A phenylalanine on a helix of the target, a nuclease from Pseudomonadota, offers a binder an aromatic ring to gather around, with a stretch of strands alongside.

Target sequence: MPLLSRLAISLLTAASLFPPQAAIAETLLGRIVSITDGDTVTVLDPTNQQHKIRLMGIDAPEKAQPFGSRSQQNLGALLFGRDVAVEWNKRDRYGRIVGKIMVAAQGCNDPQCPKDVDSGLEQIKIGLAWWYQQYAREQTPTDRASYEQAEFMAKTQRLGLWADRNSIPPWQWRREK

Starting 66-residue minibinder: DSREKLLRQVEKLNKKHGVPLSDKQLALFWKLYKASGNGPYTELEYELYYKSIAENFDDDDDDDDQ

Modelled complex:
Amino acid sequence: MPLLSRLAISLLTAASLFPPQAAIAETLLGRIVSITDGDTVTVLDPTNQQHKIRLMGIDAPEKAQPFGSRSQQNLGALLFGRDVAVEWNKRDRYGRIVGKIMVAAQGCNDPQCPKDVDSGLEQIKIGLAWWYQQYAREQTPTDRASYEQAEFMAKTQRLGLWADRNSIPPWQWRREK
Amino acid sequence: DSREKLLRQVEKLNKKHGVPLSDKQLALFWKLYKASGNGPYTELEYELYYKSIAENFDDDDDDDDQ
Repeated sequence: MPLLSRLAISLLTAASLFPPQAAIAETLLGRIVSITDGDTVTVLDPTNQQHKIRLMGIDAPEKAQPFGSRSQQNLGALLFGRDVAVEWNKRDRYGRIVGKIMVAAQGCNDPQCPKDVDSGLEQIKIGLAWWYQQYAREQTPTDRASYEQAEFMAKTQRLGLWADRNSIPPWQWRREK
Repeated sequence: DSREKLLRQVEKLNKKHGVPLSDKQLALFWKLYKASGNGPYTELEYELYYKSIAENFDDDDDDDDQ
């Protein structure tokens, strides 16, 4: 009955009190109340708590960078004042939710409209953000494929930032500043 | 109407914050307000939208506003 080895086993199970950091997708429902830039927004939840959201899988031009204001304004056109579903599984070191923001199609204002528009994907599709390959492992395989294809198509159609042959991605822009 | 409602809220918030929105900022706010479906919004939501417009869409401030 007195097994000190079983106490050591109990200590090992106690050392794993924190659940695995596995990507359990969560959904935050709320309304967009702020557009900071082309990949960062704030959601107000039903309890009036504000959540800062960094869009997963994209990197938008910096505000001072070419297309920065256009990227921000397009995200505003997609999301400003609208009800959204944020699909997420982590916060970054600044406390921001890193997530995918789903919204209803433009002009569909019925509460029952399906939220099937991926706002980050829309930014890529029209050449107003890069697919952020450095963090692609945080995306589902389906989203990685969709974002990659959307970026390729935007490049070949020379949309938005791809109309400039010498466009500099934001992670390089930040390094050269 | 919905434009008059927005303008009354903006006037109230201009007084509260002491620096009125620029003409460009107000035009943008109206454009986005219409695109969102013209409310209804709570007073807290109007204030947060106002602040987003004032702080994040200042054409004279090209800094990264992270």

That ring is target F80, and binder F29, L32, Y49 and I53 all rest against it. Nearby, binder E45 forms a salt bridge with target R31. Every structure and binding effect here is computed rather than measured, and may be mistaken. Each mutant is built on, and compared with, the best design so far, which we call the working design.

## Mutant 1: L44F

Can you tell me whether L44F makes this a weaker binder?

Result: Yes, far weaker, by prediction. Binder L44, in helix 3, lies against the target's own L44 and N48. With phenylalanine, no reliable bound arrangement emerges, so contacts cannot explain the loss. We keep leucine.

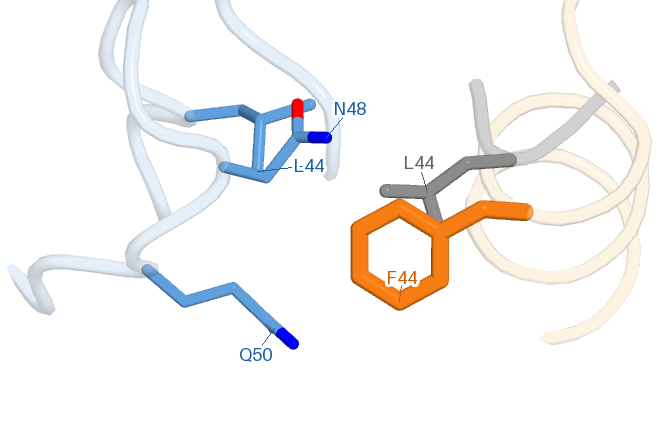
L44F beside target L44, N48 and Q50, with the old side chain gray, the new one orange and target residues blue. The close-ups each come from a single predicted structure, whose polar contacts are dashed; the text follows the consensus of the predictions, so the two can differ.

## Mutant 2: I53S/D64N

Might I53S/D64N be expected to bind more poorly?

Result: Yes, much poorer binding is expected, and the binder's placement becomes uncertain. Beforehand, binder I53 covers target F80, while D64 has no lasting partner. Losing hydrophobic cover is the likelier cause, though the substitutions are not separated. Both are dropped.

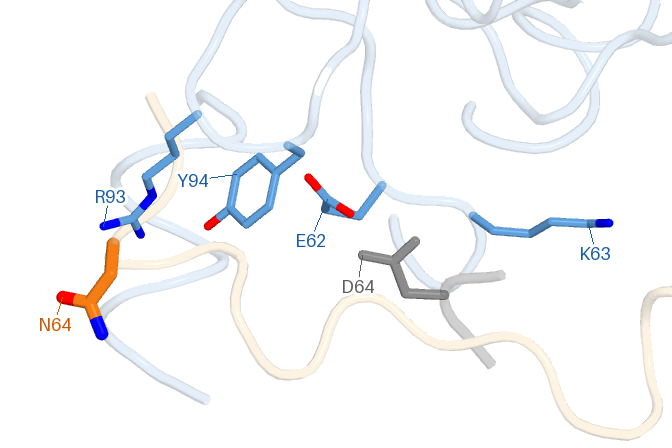
D64N, overlaid on the earlier pose, near target E62, K63, R93 and Y94.

## Mutant 3: L32F

Would you say L32F improves affinity?

Result: Yes, predicted affinity improves. From binder helix 2, leucine touches target G76 and F80. Phenylalanine also reaches Q73 and A77, and binder L28 now meets Q73. Glycine has no side chain, so the target helix plausibly has room for a broad ring. This becomes the working design.

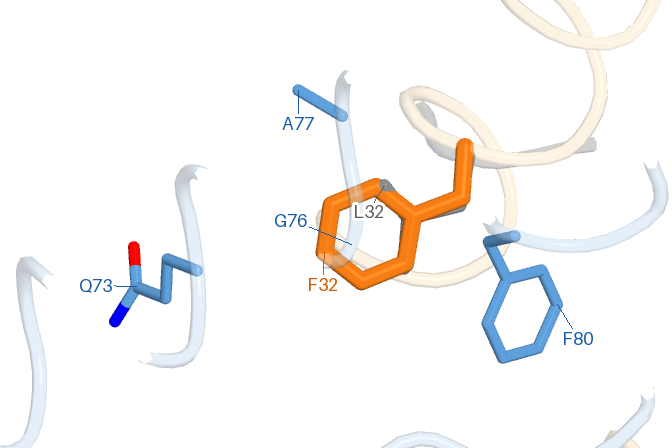
L32F with target Q73, G76, A77 and F80.

## Mutant 4: Y33I/Y49M

Will Y33I/Y49M let the binder engage more strongly?

Result: Yes, far more strongly in the model. Binder position 33 makes no consistent target contact either way. In helix 3, M49 keeps tyrosine's contacts with target V33 and F80, gives up G81, and adds a backbone-to-backbone hydrogen bond with V33. Binder S36 and N38 reach target R82, and N38's backbone bonds to target R31. Flexible methionine may allow closer seating, but neither substitution can take sole credit. Both are carried forward.

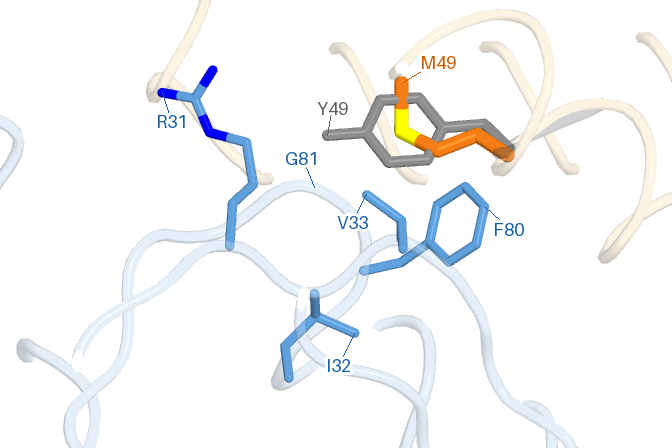
Y49M with target R31, I32, V33, F80 and G81.

## Mutant 5: F32L/Y41E

I wonder, does F32L/Y41E weaken the binder?

Result: Yes, it is predicted to be weaker. Binder position 32 loses target G76. In the loop, E41 gains a salt bridge to target R31 but forfeits tyrosine's packing and hydrogen bond at G81, and contacts with target R82 disappear. The new charge pair apparently cannot repay these combined losses. We keep neither.

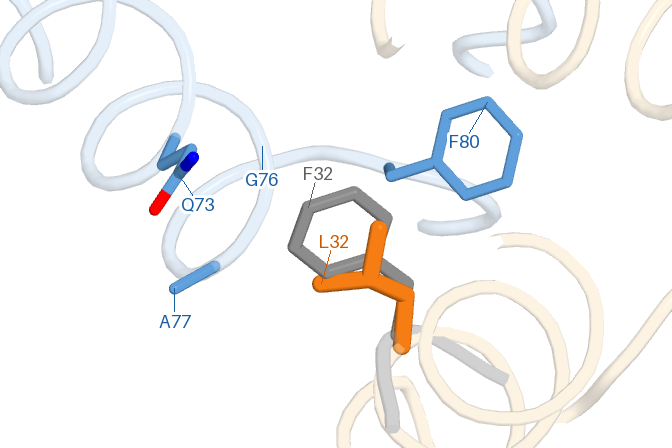
F32L with target Q73, G76, A77 and F80.

## Mutant 6: D63M/D65Q

Should we expect poorer binding from D63M/D65Q?

Result: No, predicted binding is similar. In the binder's tail, position 63 stays unengaged, while Q65 loses aspartate's salt bridge to target R70. A hydrogen bond to target S69 passes from binder D61 to D62, suggesting an adaptable tail. The working design stands.

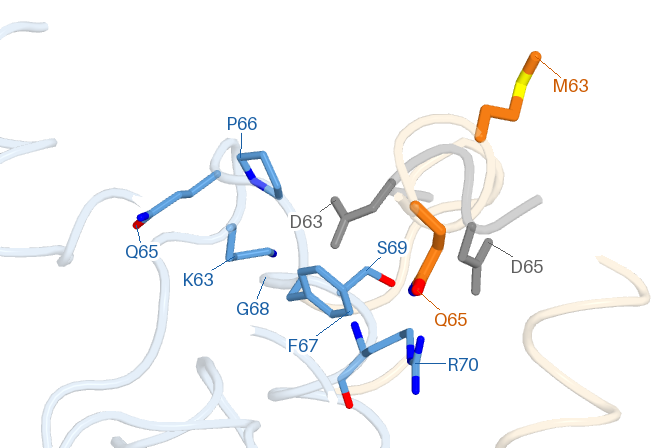
D63M/D65Q near target K63, S69 and R70.

## Mutant 7: L48F/N56S

Could you tell me whether L48F/N56S raises affinity?

Result: No, computed affinity drops. In helix 3, F48 touches target V33, L44 and Q50, as leucine does. S56 retains only a backbone hydrogen bond to target Q72, losing I35, T36 and K63. Serine may be too short, though F48 could share the blame. Neither is kept.

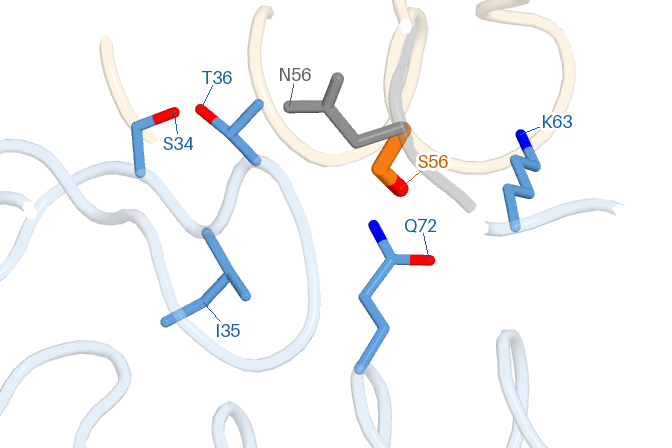
N56S with target S34, I35, T36, K63 and Q72.

## Mutant 8: N56Y/D63S

Will N56Y/D63S strengthen the binder's hold?

Result: No, the modelled hold is about as strong. Binder Y56 loses the hydrogen bond to target I35 but retains T36, K63 and Q72, so that bond seems dispensable when the other contacts survive. Binder position 63 still has no regular partner. We adopt neither.

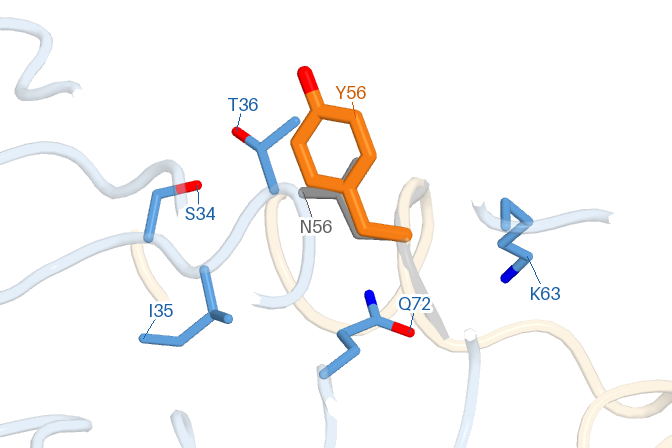
N56Y with target S34, I35, T36, K63 and Q72.

## Mutant 9: G37D/N38Q

Does G37D/N38Q make a weaker binder, do you think?

Result: Not weaker, just equivalent in prediction. In the binder's loop, D37 gains a hydrogen bond to target N109. Q38 keeps target R82 and D83 but loses the backbone bond to R31. Gain and loss may cancel, and the working design stays.

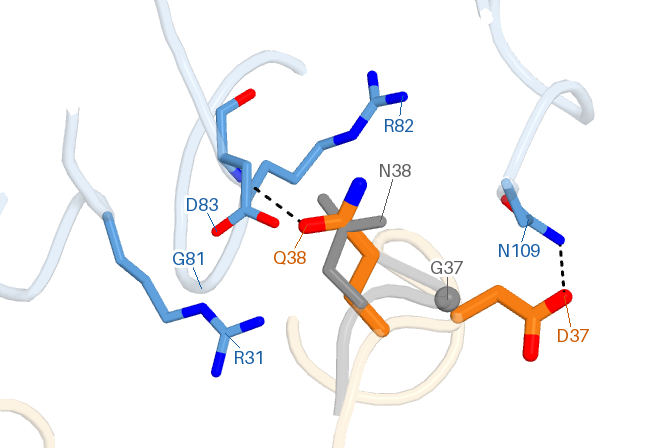
G37D/N38Q with target R31, R82, D83 and N109.

## Mutant 10: L44I

Might the L44I mutant bind less well?

Result: No, similar binding is expected. Isoleucine, branched nearer the backbone, only grazes target L44 and N48, suggesting that leucine's closer packing contributes little here. Leucine stays.

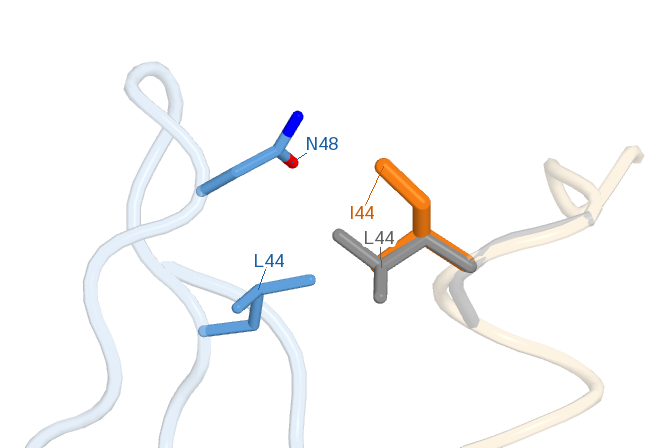
L44I with target L44 and N48.

## Mutant 11: L44F

Would you say L44F improves affinity in the present working design?

Result: No, predicted affinity is steady. The ring rests on target L44 and N48 like leucine, although binder M49 loses its backbone bond to target V33. Recall how badly this substitution fares in the starting design; perhaps the improved interface now absorbs it. We leave it out.

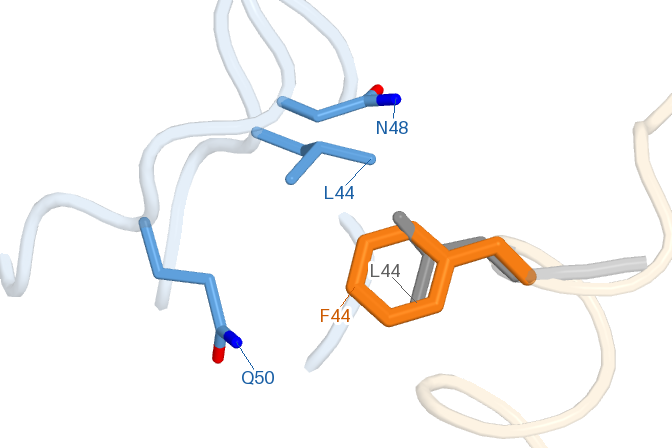
L44F with target L44, N48 and Q50.

## Mutant 12: N38E

Will N38E engage the target more strongly?

Result: No, about as strongly in the model. Binder E38 trades a backbone hydrogen bond to target R31 for a salt bridge, but sits near negatively charged target D83. Attraction and repulsion probably offset each other. Asparagine remains.

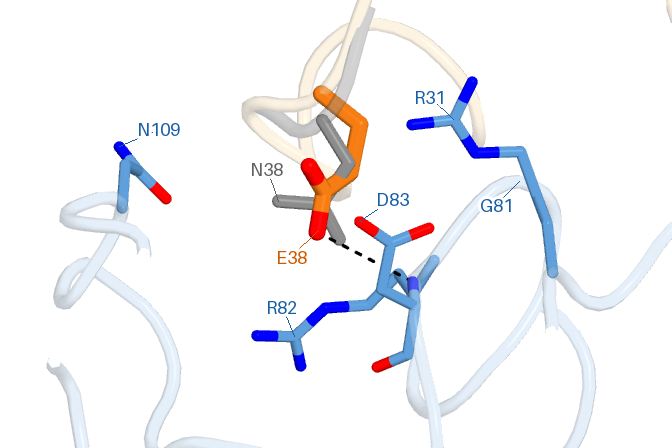
N38E with target R31, R82 and D83.

## Mutant 13: L28M/D65T

Can you tell me if L28M/D65T weakens binding?

Result: Not weaker; the prediction is equivalent. Binder M28 settles against target Q73, which leucine only brushes, while T65 gives up the salt bridge to target R70. These effects may balance, or both be small. Neither substitution is retained.

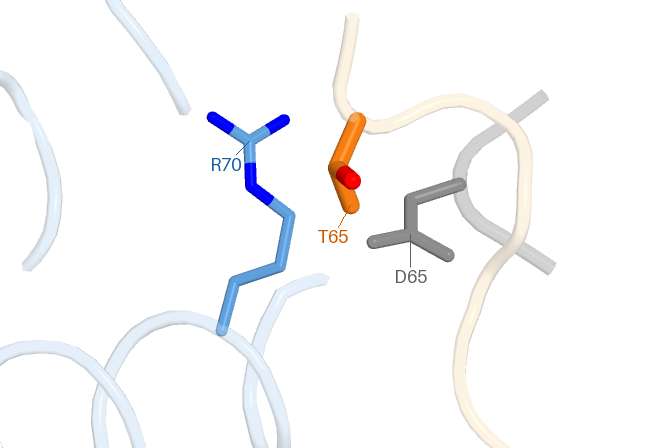
D65T near target R70, with the old binder overlaid on the new pose.

## Mutant 14: M49Q

Might we expect M49Q to bind more poorly?

Result: Yes, poorer binding is expected. Binder Q49 still touches target F80 and forms hydrogen bonds to S34 and I35, but loses methionine's packing and backbone bond at V33. Binder S52 also leaves F80. A polar amide seems a poor exchange between hydrophobic neighbours. We keep methionine.

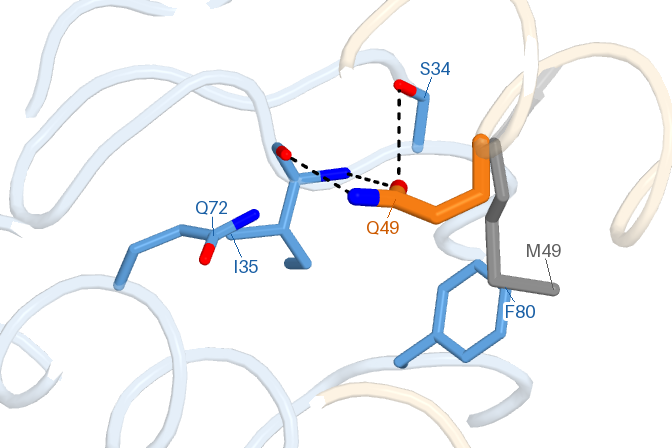
M49Q with target S34, I35, Q72 and F80, the old binder overlaid on the new pose.

## Mutant 15: P40L

Tell me, does P40L improve affinity?

Result: No, computed affinity holds steady. This binder loop position bonds to target R31 through its backbone, which may be why either side chain serves. Binder N38 shifts from target R31 and R82 toward G81. Proline stays.

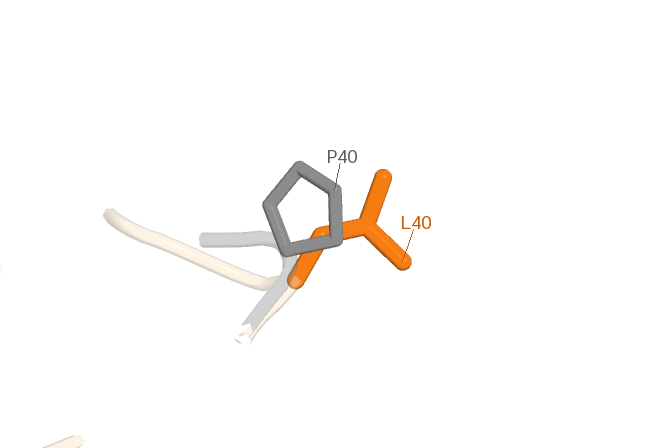
P40L, with no target residue near enough to draw.

## Mutant 16: Y41W

Will Y41W give a stronger grip on the target?

Result: No, the predicted grip is much the same. Like tyrosine, binder W41 lies against target R31 and G81 and hydrogen bonds to G81's backbone. The larger ring seems to add nothing, so tyrosine remains.

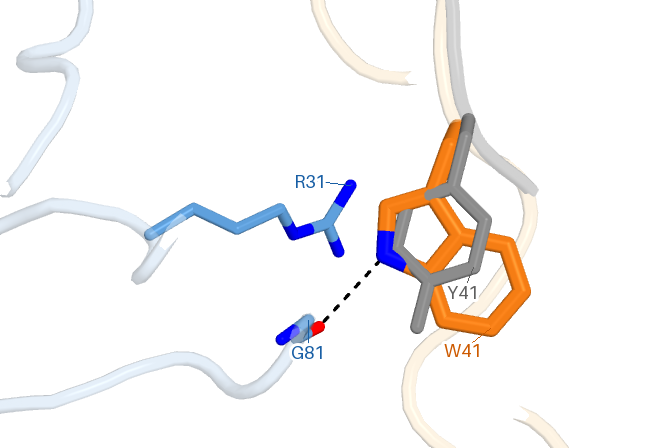
Y41W with target R31 and G81.

## Mutant 17: D63F

I wonder, is the binder weaker with D63F?

Result: Not weaker, merely equivalent as modelled. Binder F63 finds target Q73, where aspartate has no fixed partner, while binder D61 loses its bond to target S69. Tail contacts again look interchangeable, and we keep aspartate.

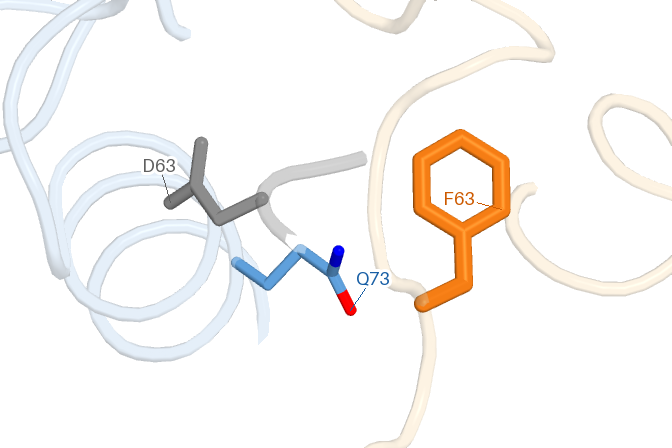
D63F near target Q73, with the old binder overlaid on the new pose.

## What does this target want?

The best design is L32F/Y33I/Y49M, predicted to bind far better than the start.

Its sequence: DSREKLLRQVEKLNKKHGVPLSDKQLALFWKFIKASGNGPYTELEYELMYKSIAENFDDDDDDDDQ

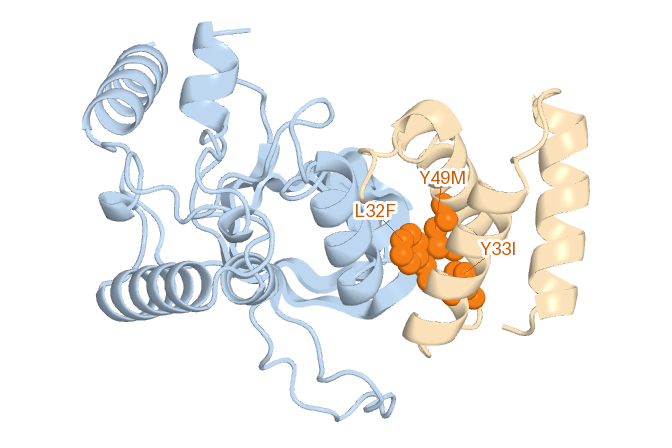
The whole final complex, target pale blue and binder pale orange, with side chains that differ from the start as orange spheres.

The predictions favor hydrophobic cover over target F80 and V33: phenylalanine at binder position 32, methionine at 49 (introduced together with I33), and F29 and I53 alongside. Near target R31 and G81, they favor tyrosine or tryptophan at binder position 41, with the unvaried E45 supplying a salt bridge. Binder position 56 appears to need enough length to reach target T36, as asparagine and tyrosine do.

They disfavor glutamine at binder position 49 and, with less certainty because the substitutions come in pairs, serine at 53 or 56 and glutamate at 41. Tolerance at 44 depends on the rest of the binder, while the changes tried at 37, 38, 40 and, apart from the unresolved D64N, in the tail make little difference. Above all, the predictions advise against surrendering central packing for an extra hydrogen bond or salt bridge.